# Nanobody recognition of a pentapeptide repeat protein

The target is a pentapeptide repeat-containing protein from Anaerolineae, or possibly one domain of it.

Target sequence: MTVDEFLDKYYEGENNFEGVDLSGQNLEGLRLTDLNFSGANFAGANLEGAFLEGANLTNANLSGANLRGAELDRTNLTGANTAGANFDGAFFSSTIMPDGSVK

Starting nanobody: QVQLVESGGGLVQAGGSLRLSCAASGFTSSIYATRWYRQAPGKEREWVAAILDINGGRYYADSVKGRFTISRDNAKNTVYLQMNSLKPEDTAVYYCNVELQKALGRFTDYWGQGTQVTVSA

The predicted pose of the binder on its target:
Amino acid sequence: MTVDEFLDKYYEGENNFEGVDLSGQNLEGLRLTDLNFSGANFAGANLEGAFLEGANLTNANLSGANLRGAELDRTNLTGANTAGANFDGAFFSSTIMPDGSVK
Amino acid sequence: QVQLVESGGGLVQAGGSLRLSCAASGFTSSIYATRWYRQAPGKEREWVAAILDINGGRYYADSVKGRFTISRDNAKNTVYLQMNSLKPEDTAVYYCNVELQKALGRFTDYWGQGTQVTVSA
Repeated sequence: MTVDEFLDKYYEGENNFEGVDLSGQNLEGLRLTDLNFSGANFAGANLEGAFLEGANLTNANLSGANLRGAELDRTNLTGANTAGANFDGAFFSSTIMPDGSVK
Repeated sequence: QVQLVESGGGLVQAGGSLRLSCAASGFTSSIYATRWYRQAPGKEREWVAAILDINGGRYYADSVKGRFTISRDNAKNTVYLQMNSLKPEDTAVYYCNVELQKALGRFTDYWGQGTQVTVSA
């Protein structure tokens, strides 16, 4: 799905994006707080500076994603694939890491 | 006090054009996004377009893509919606929404009063 298609659903009140394919999309700076992205595909996506506070990213594919400066307060990354992802400058607070530990 | 004033609505024949304006004043926080919504009689309000300050991105609902263009004049704190190739289905009250970022993870929305667009067959 494209960013425009995602925003159309989101701005009309959808909060459940389980299993959505947003791979390779430019999501820089988007407000993604408290959304359900369980099992979503973000491979190679640009999430630089995205607001992911409280988001559910359990089992998400973040391989190769750019998460520079992303806001990850209370984000759940349990089981996420973060191979090759860039977390430089990301903000972790009460974040559940892929292995289930809390940062 | 935050104020949003929409203008530019009116009556137009199908195939015509209108430009809506949303002039914002009185805010002290950074604008995160400005969005246009519309509501036809008996229908729920639907999203039309957005412009985001952080990345300059412009986004559109499928029903208006290719016909509507959102833009911003920072000097006037005004966002525009250029509406071309108008159809009777575009008839609605159009609302401006400004989303401010107050703090990390905190956002606040402000709504205008709306401007009527009527497209005759």

The target's site spans a helical stretch, from Val3 to Glu12, and neighbouring loops bearing Gly29, Arg31, Phe51 and several acidic residues. Numbering runs sequentially along each chain rather than following an antibody scheme. All structures and binding effects described here are computed, not measured.

Substitutions are always in the binder. Each design is made from, and compared with, the incumbent: the best design so far, initially the starting nanobody.

## Design 1

The substitutions are tyrosine 32 to valine (CDR1), arginine 58 to aspartate (CDR2), and leucine 104 and phenylalanine 107 to isoleucine (CDR3). Tyr32 hydrogen-bonds to the target's backbone at Gly29 and Arg31 and, like Phe107, packs against target Arg31 and Phe51. Arg58 grazes target Asp4; Leu104 touches target Glu71.

The set is predicted to impair binding severely. No reliable pose emerges, perhaps because two aromatic rings leave the same patch.

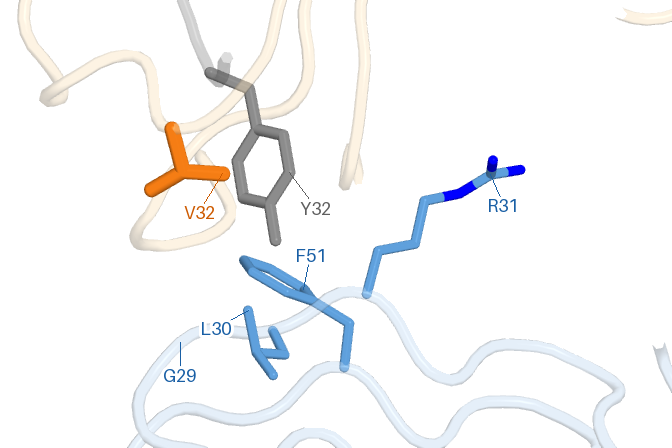
Tyrosine 32 to valine beside target Gly29, Arg31 and Phe51, with the old side chain gray, the new orange and target residues blue. Each close-up shows one of several predicted models, with close polar atoms joined by dashes; the text goes by what most predictions agree on, which may be fewer bonds.

## Design 2

Isoleucine 54 goes to valine, tyrosine 59 to glutamate and phenylalanine 107 to histidine. Ile54 rests on target Gly29, Tyr59 on the helix's Val3, Asp4 and Leu7, and Phe107 on target Arg31 and Phe51.

This is predicted to be very harmful, and the complex cannot be placed confidently. Glutamate probably suits a hydrophobic and acidic helix poorly.

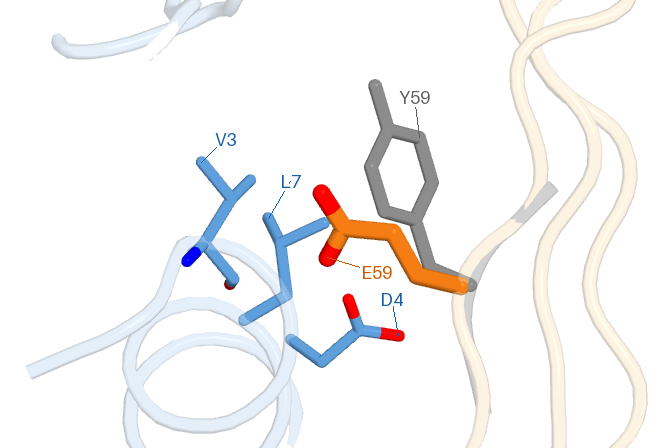
Tyrosine 59 to glutamate, overlaid on the incumbent's pose, with target Val3, Asp4 and Leu7.

## Design 3

This design changes tyrosine 32 to glutamine, glutamine 101 to glutamate, leucine 104 to histidine and phenylalanine 107 to aspartate. Leu104 meets target Glu71; the others all touch target Phe51.

Predicted binding is greatly impaired, with no dependable pose. Surrounding the target's phenyl ring with polar and charged groups plausibly sacrifices hydrophobic packing.

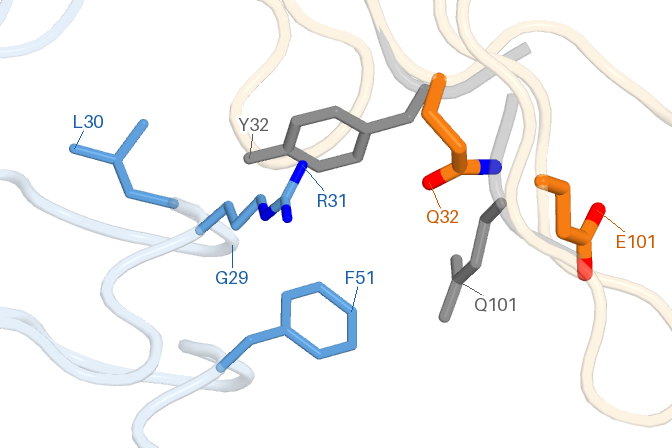
Tyrosine 32 to glutamine and glutamine 101 to glutamate, overlaid on the incumbent's pose, near target Arg31 and Phe51.

## Design 4

Here the changes are tyrosine 32 to tryptophan, alanine 50 to serine, leucine 52 to tryptophan and arginine 58 to glutamate. Tyr32 binds the target's Gly29–Arg31 loop and Ala50 packs on target Tyr11, while Leu52 brushes target Tyr11 and Leu30, and Arg58 target Asp4.

The combination is predicted to be very harmful. The pose is uncertain; two bulky indoles may crowd the interface.

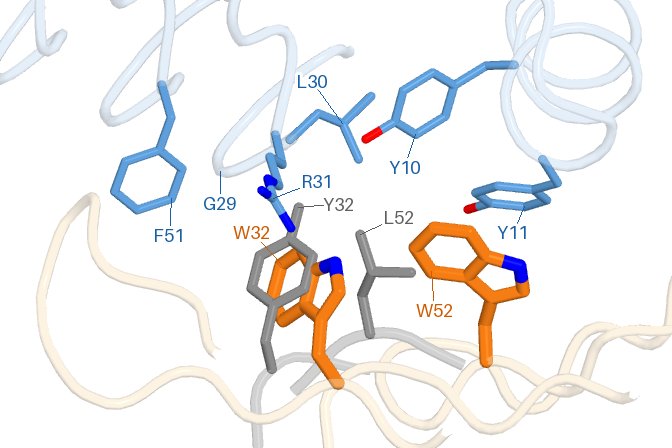
Tyrosine 32 and leucine 52 to tryptophan, with target Tyr11, Leu30, Arg31 and Phe51.

## Design 5

The binder takes arginine 35 to isoleucine, alanine 50 to arginine, asparagine 55 to lysine and phenylalanine 107 to aspartate. Arg35 (CDR1) and Ala50 touch target Tyr11, Asn55 hydrogen-bonds to the backbone of target Glu28, and Phe107 covers target Arg31 and Phe51.

A large impairment is predicted, without a credible pose. With separate patches disturbed together, the cause cannot be assigned.

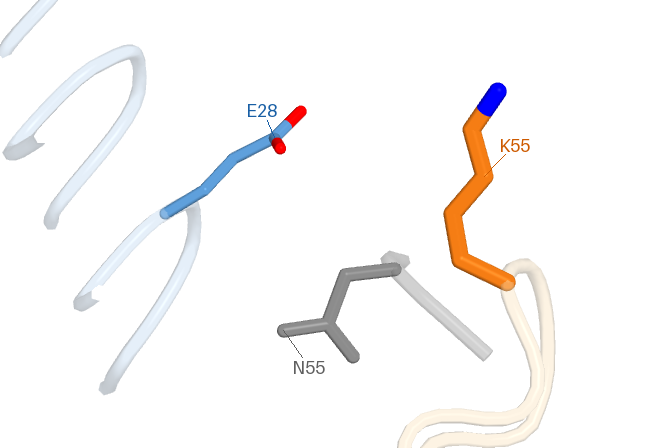
Asparagine 55 to lysine, overlaid on the incumbent's pose, near target Glu28.

## Design 6

Tyrosine 59 changes to serine, glutamate 99 to proline and glycine 105 to asparagine. Tyr59 lies along the target's helix. In CDR3, Glu99 forms a salt bridge with target Arg31, and Gly105 skims target Glu53.

These changes are predicted to impair binding sharply, and no arrangement is convincing. Serine lacks the ring's packing surface and proline cannot form the salt bridge; either could matter.

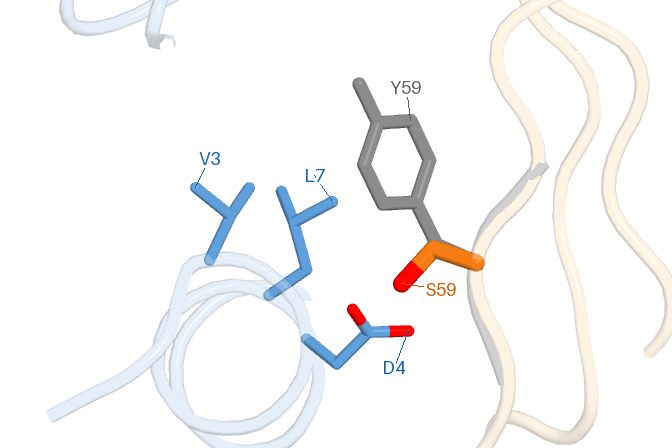
Tyrosine 59 to serine, overlaid on the incumbent's pose, with target Val3, Asp4 and Leu7.

## Design 7

The substitutions are isoleucine 54 to serine, arginine 58 to lysine, and tyrosine 59 and glutamine 101 to leucine. The old residues touch, respectively, the target's Gly29, Asp4 (lightly), helix and Phe51.

The result is predicted to be very harmful. No trustworthy pose is found, possibly because leucine cannot reproduce tyrosine's fit along the helix.

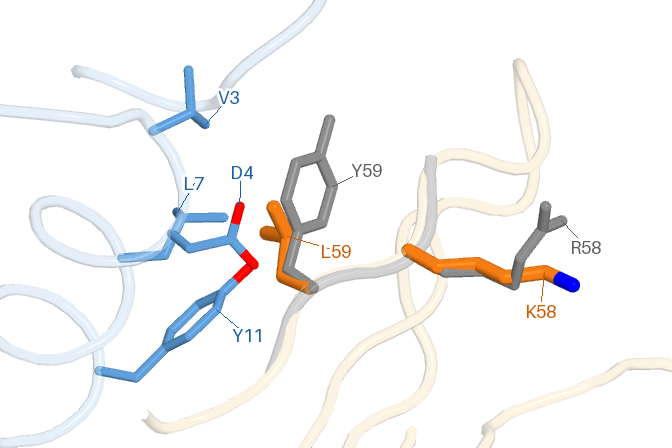
Tyrosine 59 to leucine and arginine 58 to lysine, overlaid on the incumbent's pose, with target Val3, Asp4, Leu7 and Tyr11.

## Design 8

Alanine 50 goes to phenylalanine, asparagine 55 to aspartate, leucine 104 to isoleucine and phenylalanine 107 to leucine. Their target partners are, in order, Tyr11, the Glu28 backbone, Glu71, and Arg31 with Phe51.

Modelled binding is heavily impaired and the pose unresolved. A ring may not fit alanine's space, and aspartate may repel target Glu28.

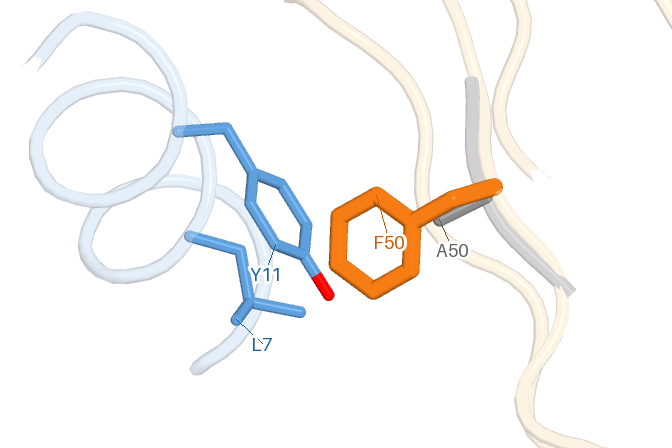
Alanine 50 to phenylalanine, overlaid on the incumbent's pose, with target Leu7 and Tyr11.

## Design 9

CDR3 receives glutamine 101 to serine, leucine 104 to histidine and phenylalanine 107 to glutamate. Gln101 and Phe107 share target Phe51, and Leu104 touches target Glu71.

This is predicted to be very harmful, leaving no reliable pose. Glutamate might pair with target Arg31, but apparently cannot offset the lost packing.

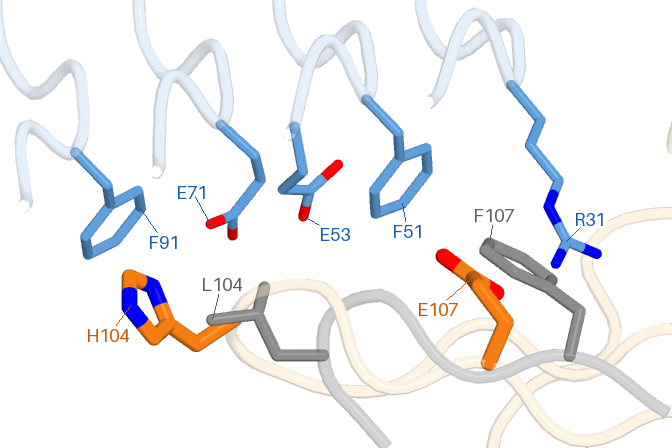
Leucine 104 to histidine and phenylalanine 107 to glutamate, with target Arg31, Phe51, Glu53 and Glu71.

## Design 10

Isoleucine 54 changes to valine and glycine 105 to arginine. Ile54 rests on target Gly29, while Gly105 only skims target Glu53.

The pair is predicted to improve binding greatly and becomes the incumbent. Val54 keeps the Gly29 contact, and Arg105 forms salt bridges with target Glu53, Glu71 and Asp73. Binder Asn55 gains packing on target Glu28, although Ala50 and Gln101 lose theirs. Charge complementarity is the likely explanation, but neither substitution is tested alone.

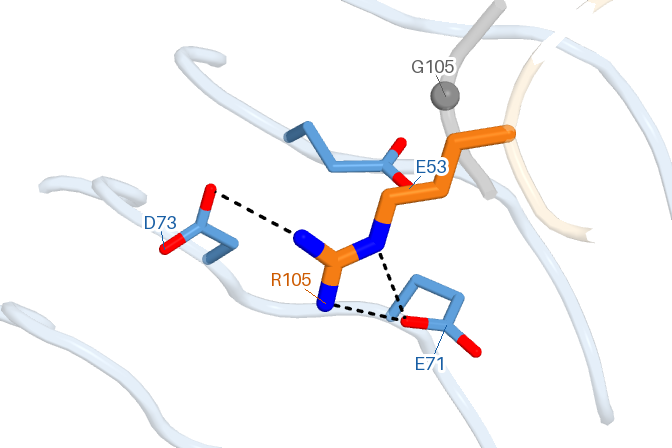
Glycine 105 to arginine, with target Glu53, Glu71 and Asp73.

## Design 11

The changes are glycine 56 to serine, glutamine 101 to leucine, alanine 103 to glycine and leucine 104 to arginine. Gly56 and Ala103 have no steady partners, Gln101 now just grazes target Phe51, and Leu104 touches target Glu71.

The set is predicted to be helpful, and all of it passes into the new incumbent. Leu101 packs on target Phe51. Arg104 packs on target Phe91 and takes over the Glu71 salt bridge from Arg105, while Ser56 and Gly103 stay clear of the target. Matching hydrophobe to ring and base to acid probably contributes.

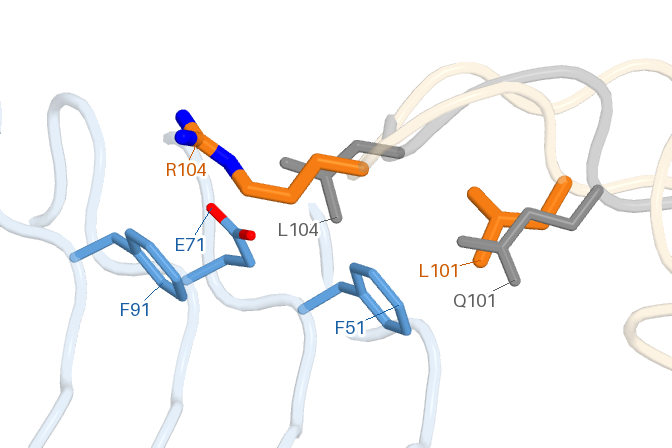
Leucine 104 to arginine and glutamine 101 to leucine, with target Phe51, Glu71 and Phe91.

## Design 12

Aspartate 53 goes to valine in CDR2 and threonine 108 to glutamate in CDR3. Neither old residue steadily touches the target.

The pair is predicted to be harmless but no improvement, so the incumbent stands. The new side chains also lack steady contacts. Framework Tyr37 and Trp47 gain contacts with target Tyr11 and Glu12, without evident benefit.

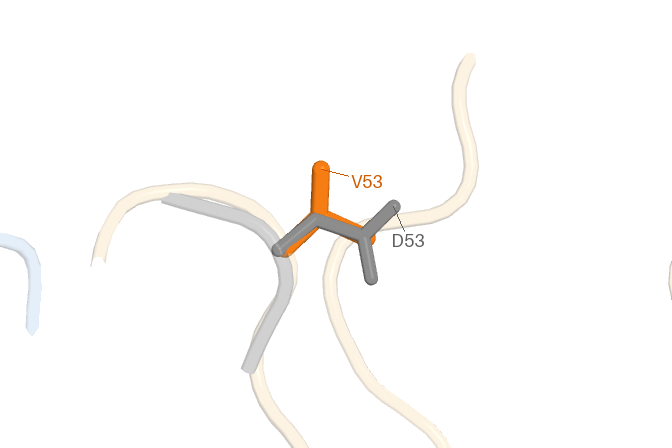
Aspartate 53 to valine, with no target residue close enough to draw.

## Design 13

This design changes glutamate 99 to valine, arginine 104 to tryptophan and arginine 105 to methionine. The old residues form salt bridges with target Arg31, Glu71 and Asp73, respectively.

It is predicted to impair binding severely, and no confident placement remains. Hydrophobic replacements probably leave the target's charges without partners.

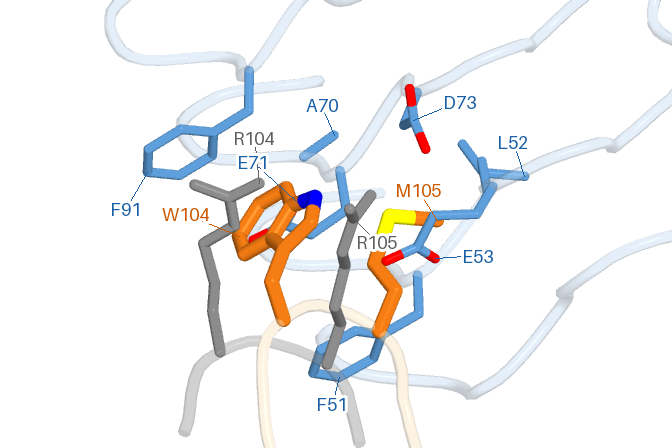
Arginine 105 to methionine and arginine 104 to tryptophan, overlaid on the incumbent's pose, with target Glu53, Glu71, Asp73 and Phe91.

## Design 14

Tyrosine 32 changes to phenylalanine, arginine 35 to isoleucine and arginine 104 to proline. Tyr32 hydrogen-bonds to the target's loop backbone, Arg35 packs on target Tyr11, and Arg104 engages target Glu71 and Phe91.

The prediction is that these are very harmful. Phe32 packs against the loop without the hydrogen bonds, Ile35 still touches Tyr11, and Pro104 loses contact, though Arg105 recovers Glu71. The missing polar interactions may be responsible, along with framework Trp47's loosened hold on the helix.

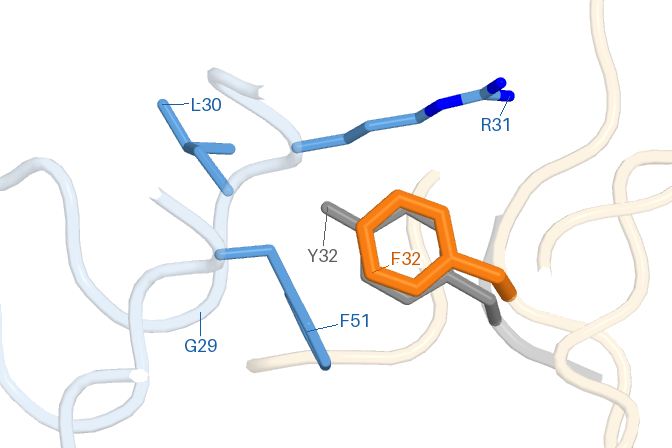
Tyrosine 32 to phenylalanine, with target Gly29, Leu30, Arg31 and Phe51.

## Design 15

The substitutions are alanine 33 to aspartate in CDR1 and aspartate 53 to valine. Neither position has a steady target partner.

Binding is predicted to be greatly impaired, with no dependable pose. Contacts do not explain this. Since Val53 is tolerated in design 12, suspicion falls on Asp33, which might disturb the binder's own structure.

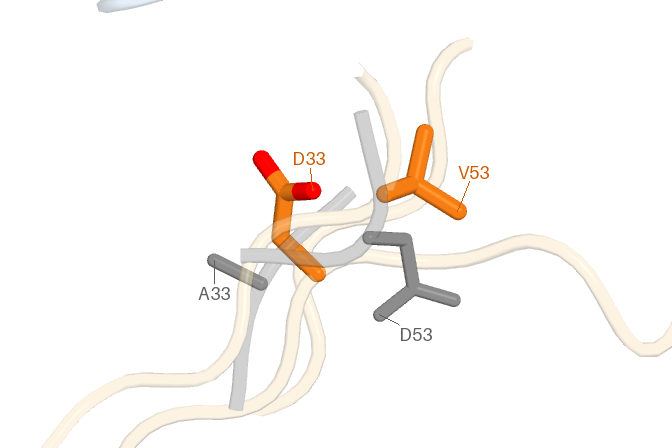
Alanine 33 to aspartate and aspartate 53 to valine, with no target residue near enough to show.

## Design 16

Tyrosine 32 goes to arginine, arginine 35 to serine and tyrosine 59 to phenylalanine. The old residues meet the target's Gly29–Arg31 loop, Tyr11 and helix, respectively.

A large impairment is predicted. Arg32 retains target Gly29 and Phe51 but loses Arg31, Ser35 scarcely reaches Tyr11, and Phe59 preserves the helix packing. Binder Val54 also leaves Gly29. The thinner contacts at positions 32 and 35 are plausible causes.

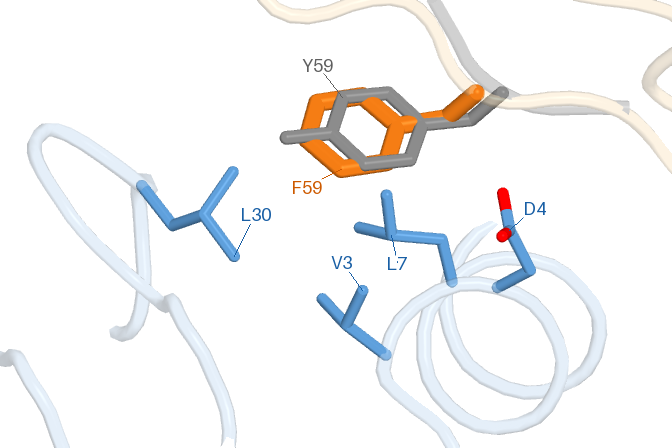
Tyrosine 59 to phenylalanine, with target Val3, Asp4, Leu7 and Leu30.

## Design 17

The binder takes arginine 35 to phenylalanine, arginine 58 to tyrosine, tyrosine 59 to phenylalanine and leucine 101 to tyrosine. These positions touch the target's Tyr11, Asp4 (faintly), helix and Phe51, respectively.

The set is predicted to be very harmful. Phe35 and Tyr101 keep their partners, Tyr58 has none, and Phe59 trades target Val3 for Tyr11. Binder Tyr32 loses its bond to target Gly29, suggesting that the added rings disturb the fit.

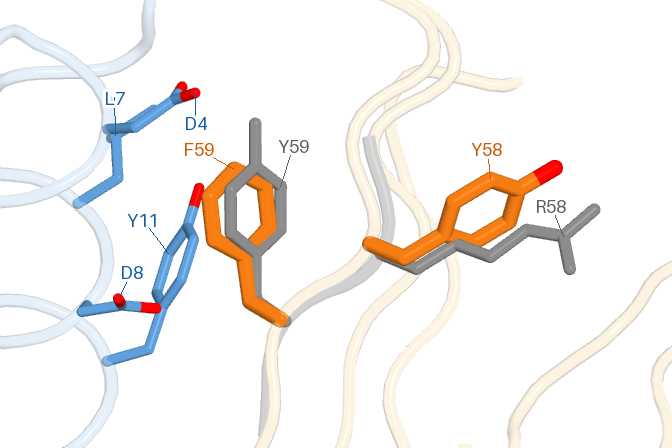
Tyrosine 59 to phenylalanine and arginine 58 to tyrosine, with the old binder overlaid on the new pose, near target Asp4, Leu7, Asp8 and Tyr11.

## Design 18

Arginine 35 changes to lysine, leucine 52 to isoleucine and phenylalanine 107 to tryptophan. Arg35 packs on target Tyr11, Leu52 brushes target Tyr11 and Leu30, and Phe107 covers target Arg31 and Phe51.

Together they are predicted to improve binding greatly, giving a new incumbent. Each keeps its partners. Framework Tyr37 gains a hydrogen bond to the Tyr11 backbone and Trp47 packs on target Glu12, while Arg105 loses packing on target Glu53. Similar framework gains bring no benefit in design 12, so the broader indole or slimmer lysine may matter more; neither is isolated.

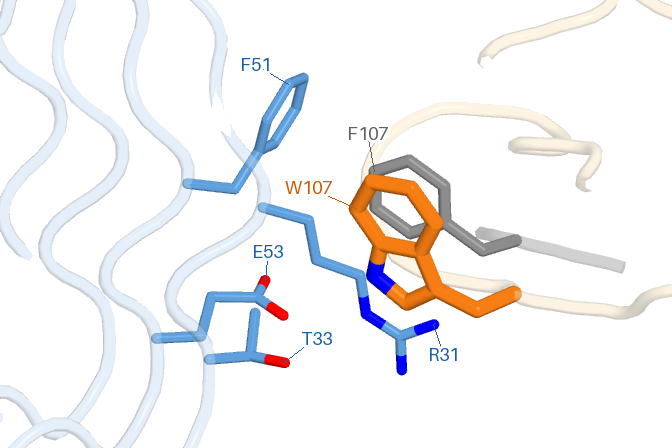
Phenylalanine 107 to tryptophan, with target Arg31, Thr33, Phe51 and Glu53.

## Design 19

The substitutions are lysine 35 and tyrosine 59 to valine, arginine 104 to phenylalanine and tryptophan 107 to glutamine. Lys35 and Tyr59 pack on the target's helix, Arg104 pairs with target Glu71, and Trp107 covers target Arg31 and Phe51.

This is predicted to impair binding severely. The pose shifts: Val35 keeps target Tyr11, Val59 reaches only target Leu7 and Tyr11, Phe104 moves onto target Arg31, and Gln107 disengages. Losing the aromatic contacts and salt bridge together probably unseats the binder.

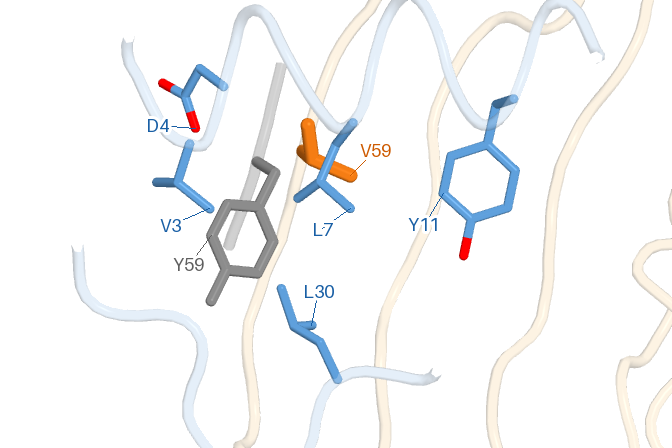
Tyrosine 59 to valine, with target Val3, Asp4, Leu7, Tyr11 and Leu30.

## What the target wants

Design 18 is the best overall, combining its substitutions with those of designs 10 and 11. It has a confidently modelled interface and is predicted to bind far better than the starting nanobody.

Final sequence: QVQLVESGGGLVQAGGSLRLSCAASGFTSSIYATKWYRQAPGKEREWVAAIIDVNSGRYYADSVKGRFTISRDNAKNTVYLQMNSLKPEDTAVYYCNVELLKGRRRWTDYWGQGTQVTVSA

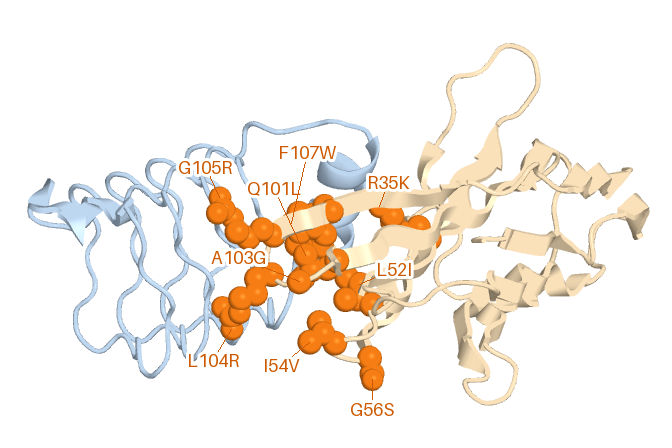
The final complex, with the target pale blue, the binder pale orange and side chains that differ from the start as orange spheres.

Along the target's helix, the predictions favor tyrosine at binder position 59 and a long, basic side chain at 35, with lysine in the best design. The framework supports them: Tyr37 and Trp47 meet target Tyr11, and Tyr60 and Lys65 hold target Asp4.

At the target's Gly29–Arg31 loop and Phe51, they favor Tyr32 for backbone hydrogen bonds, Glu99 for its salt bridge, leucine at 101 and a large aromatic at 107, with Val54 and Asn55 alongside. Opposite target Glu71 and Asp73, they favor arginines at 104 and 105.

The predictions argue against replacing the binder's Tyr32, Tyr59 or Glu99, putting aliphatic or polar residues at 107, removing the basic side chains at 35, 104 and 105, and introducing aspartate at 33. Because substitutions come in groups, these preferences are inferred from combinations.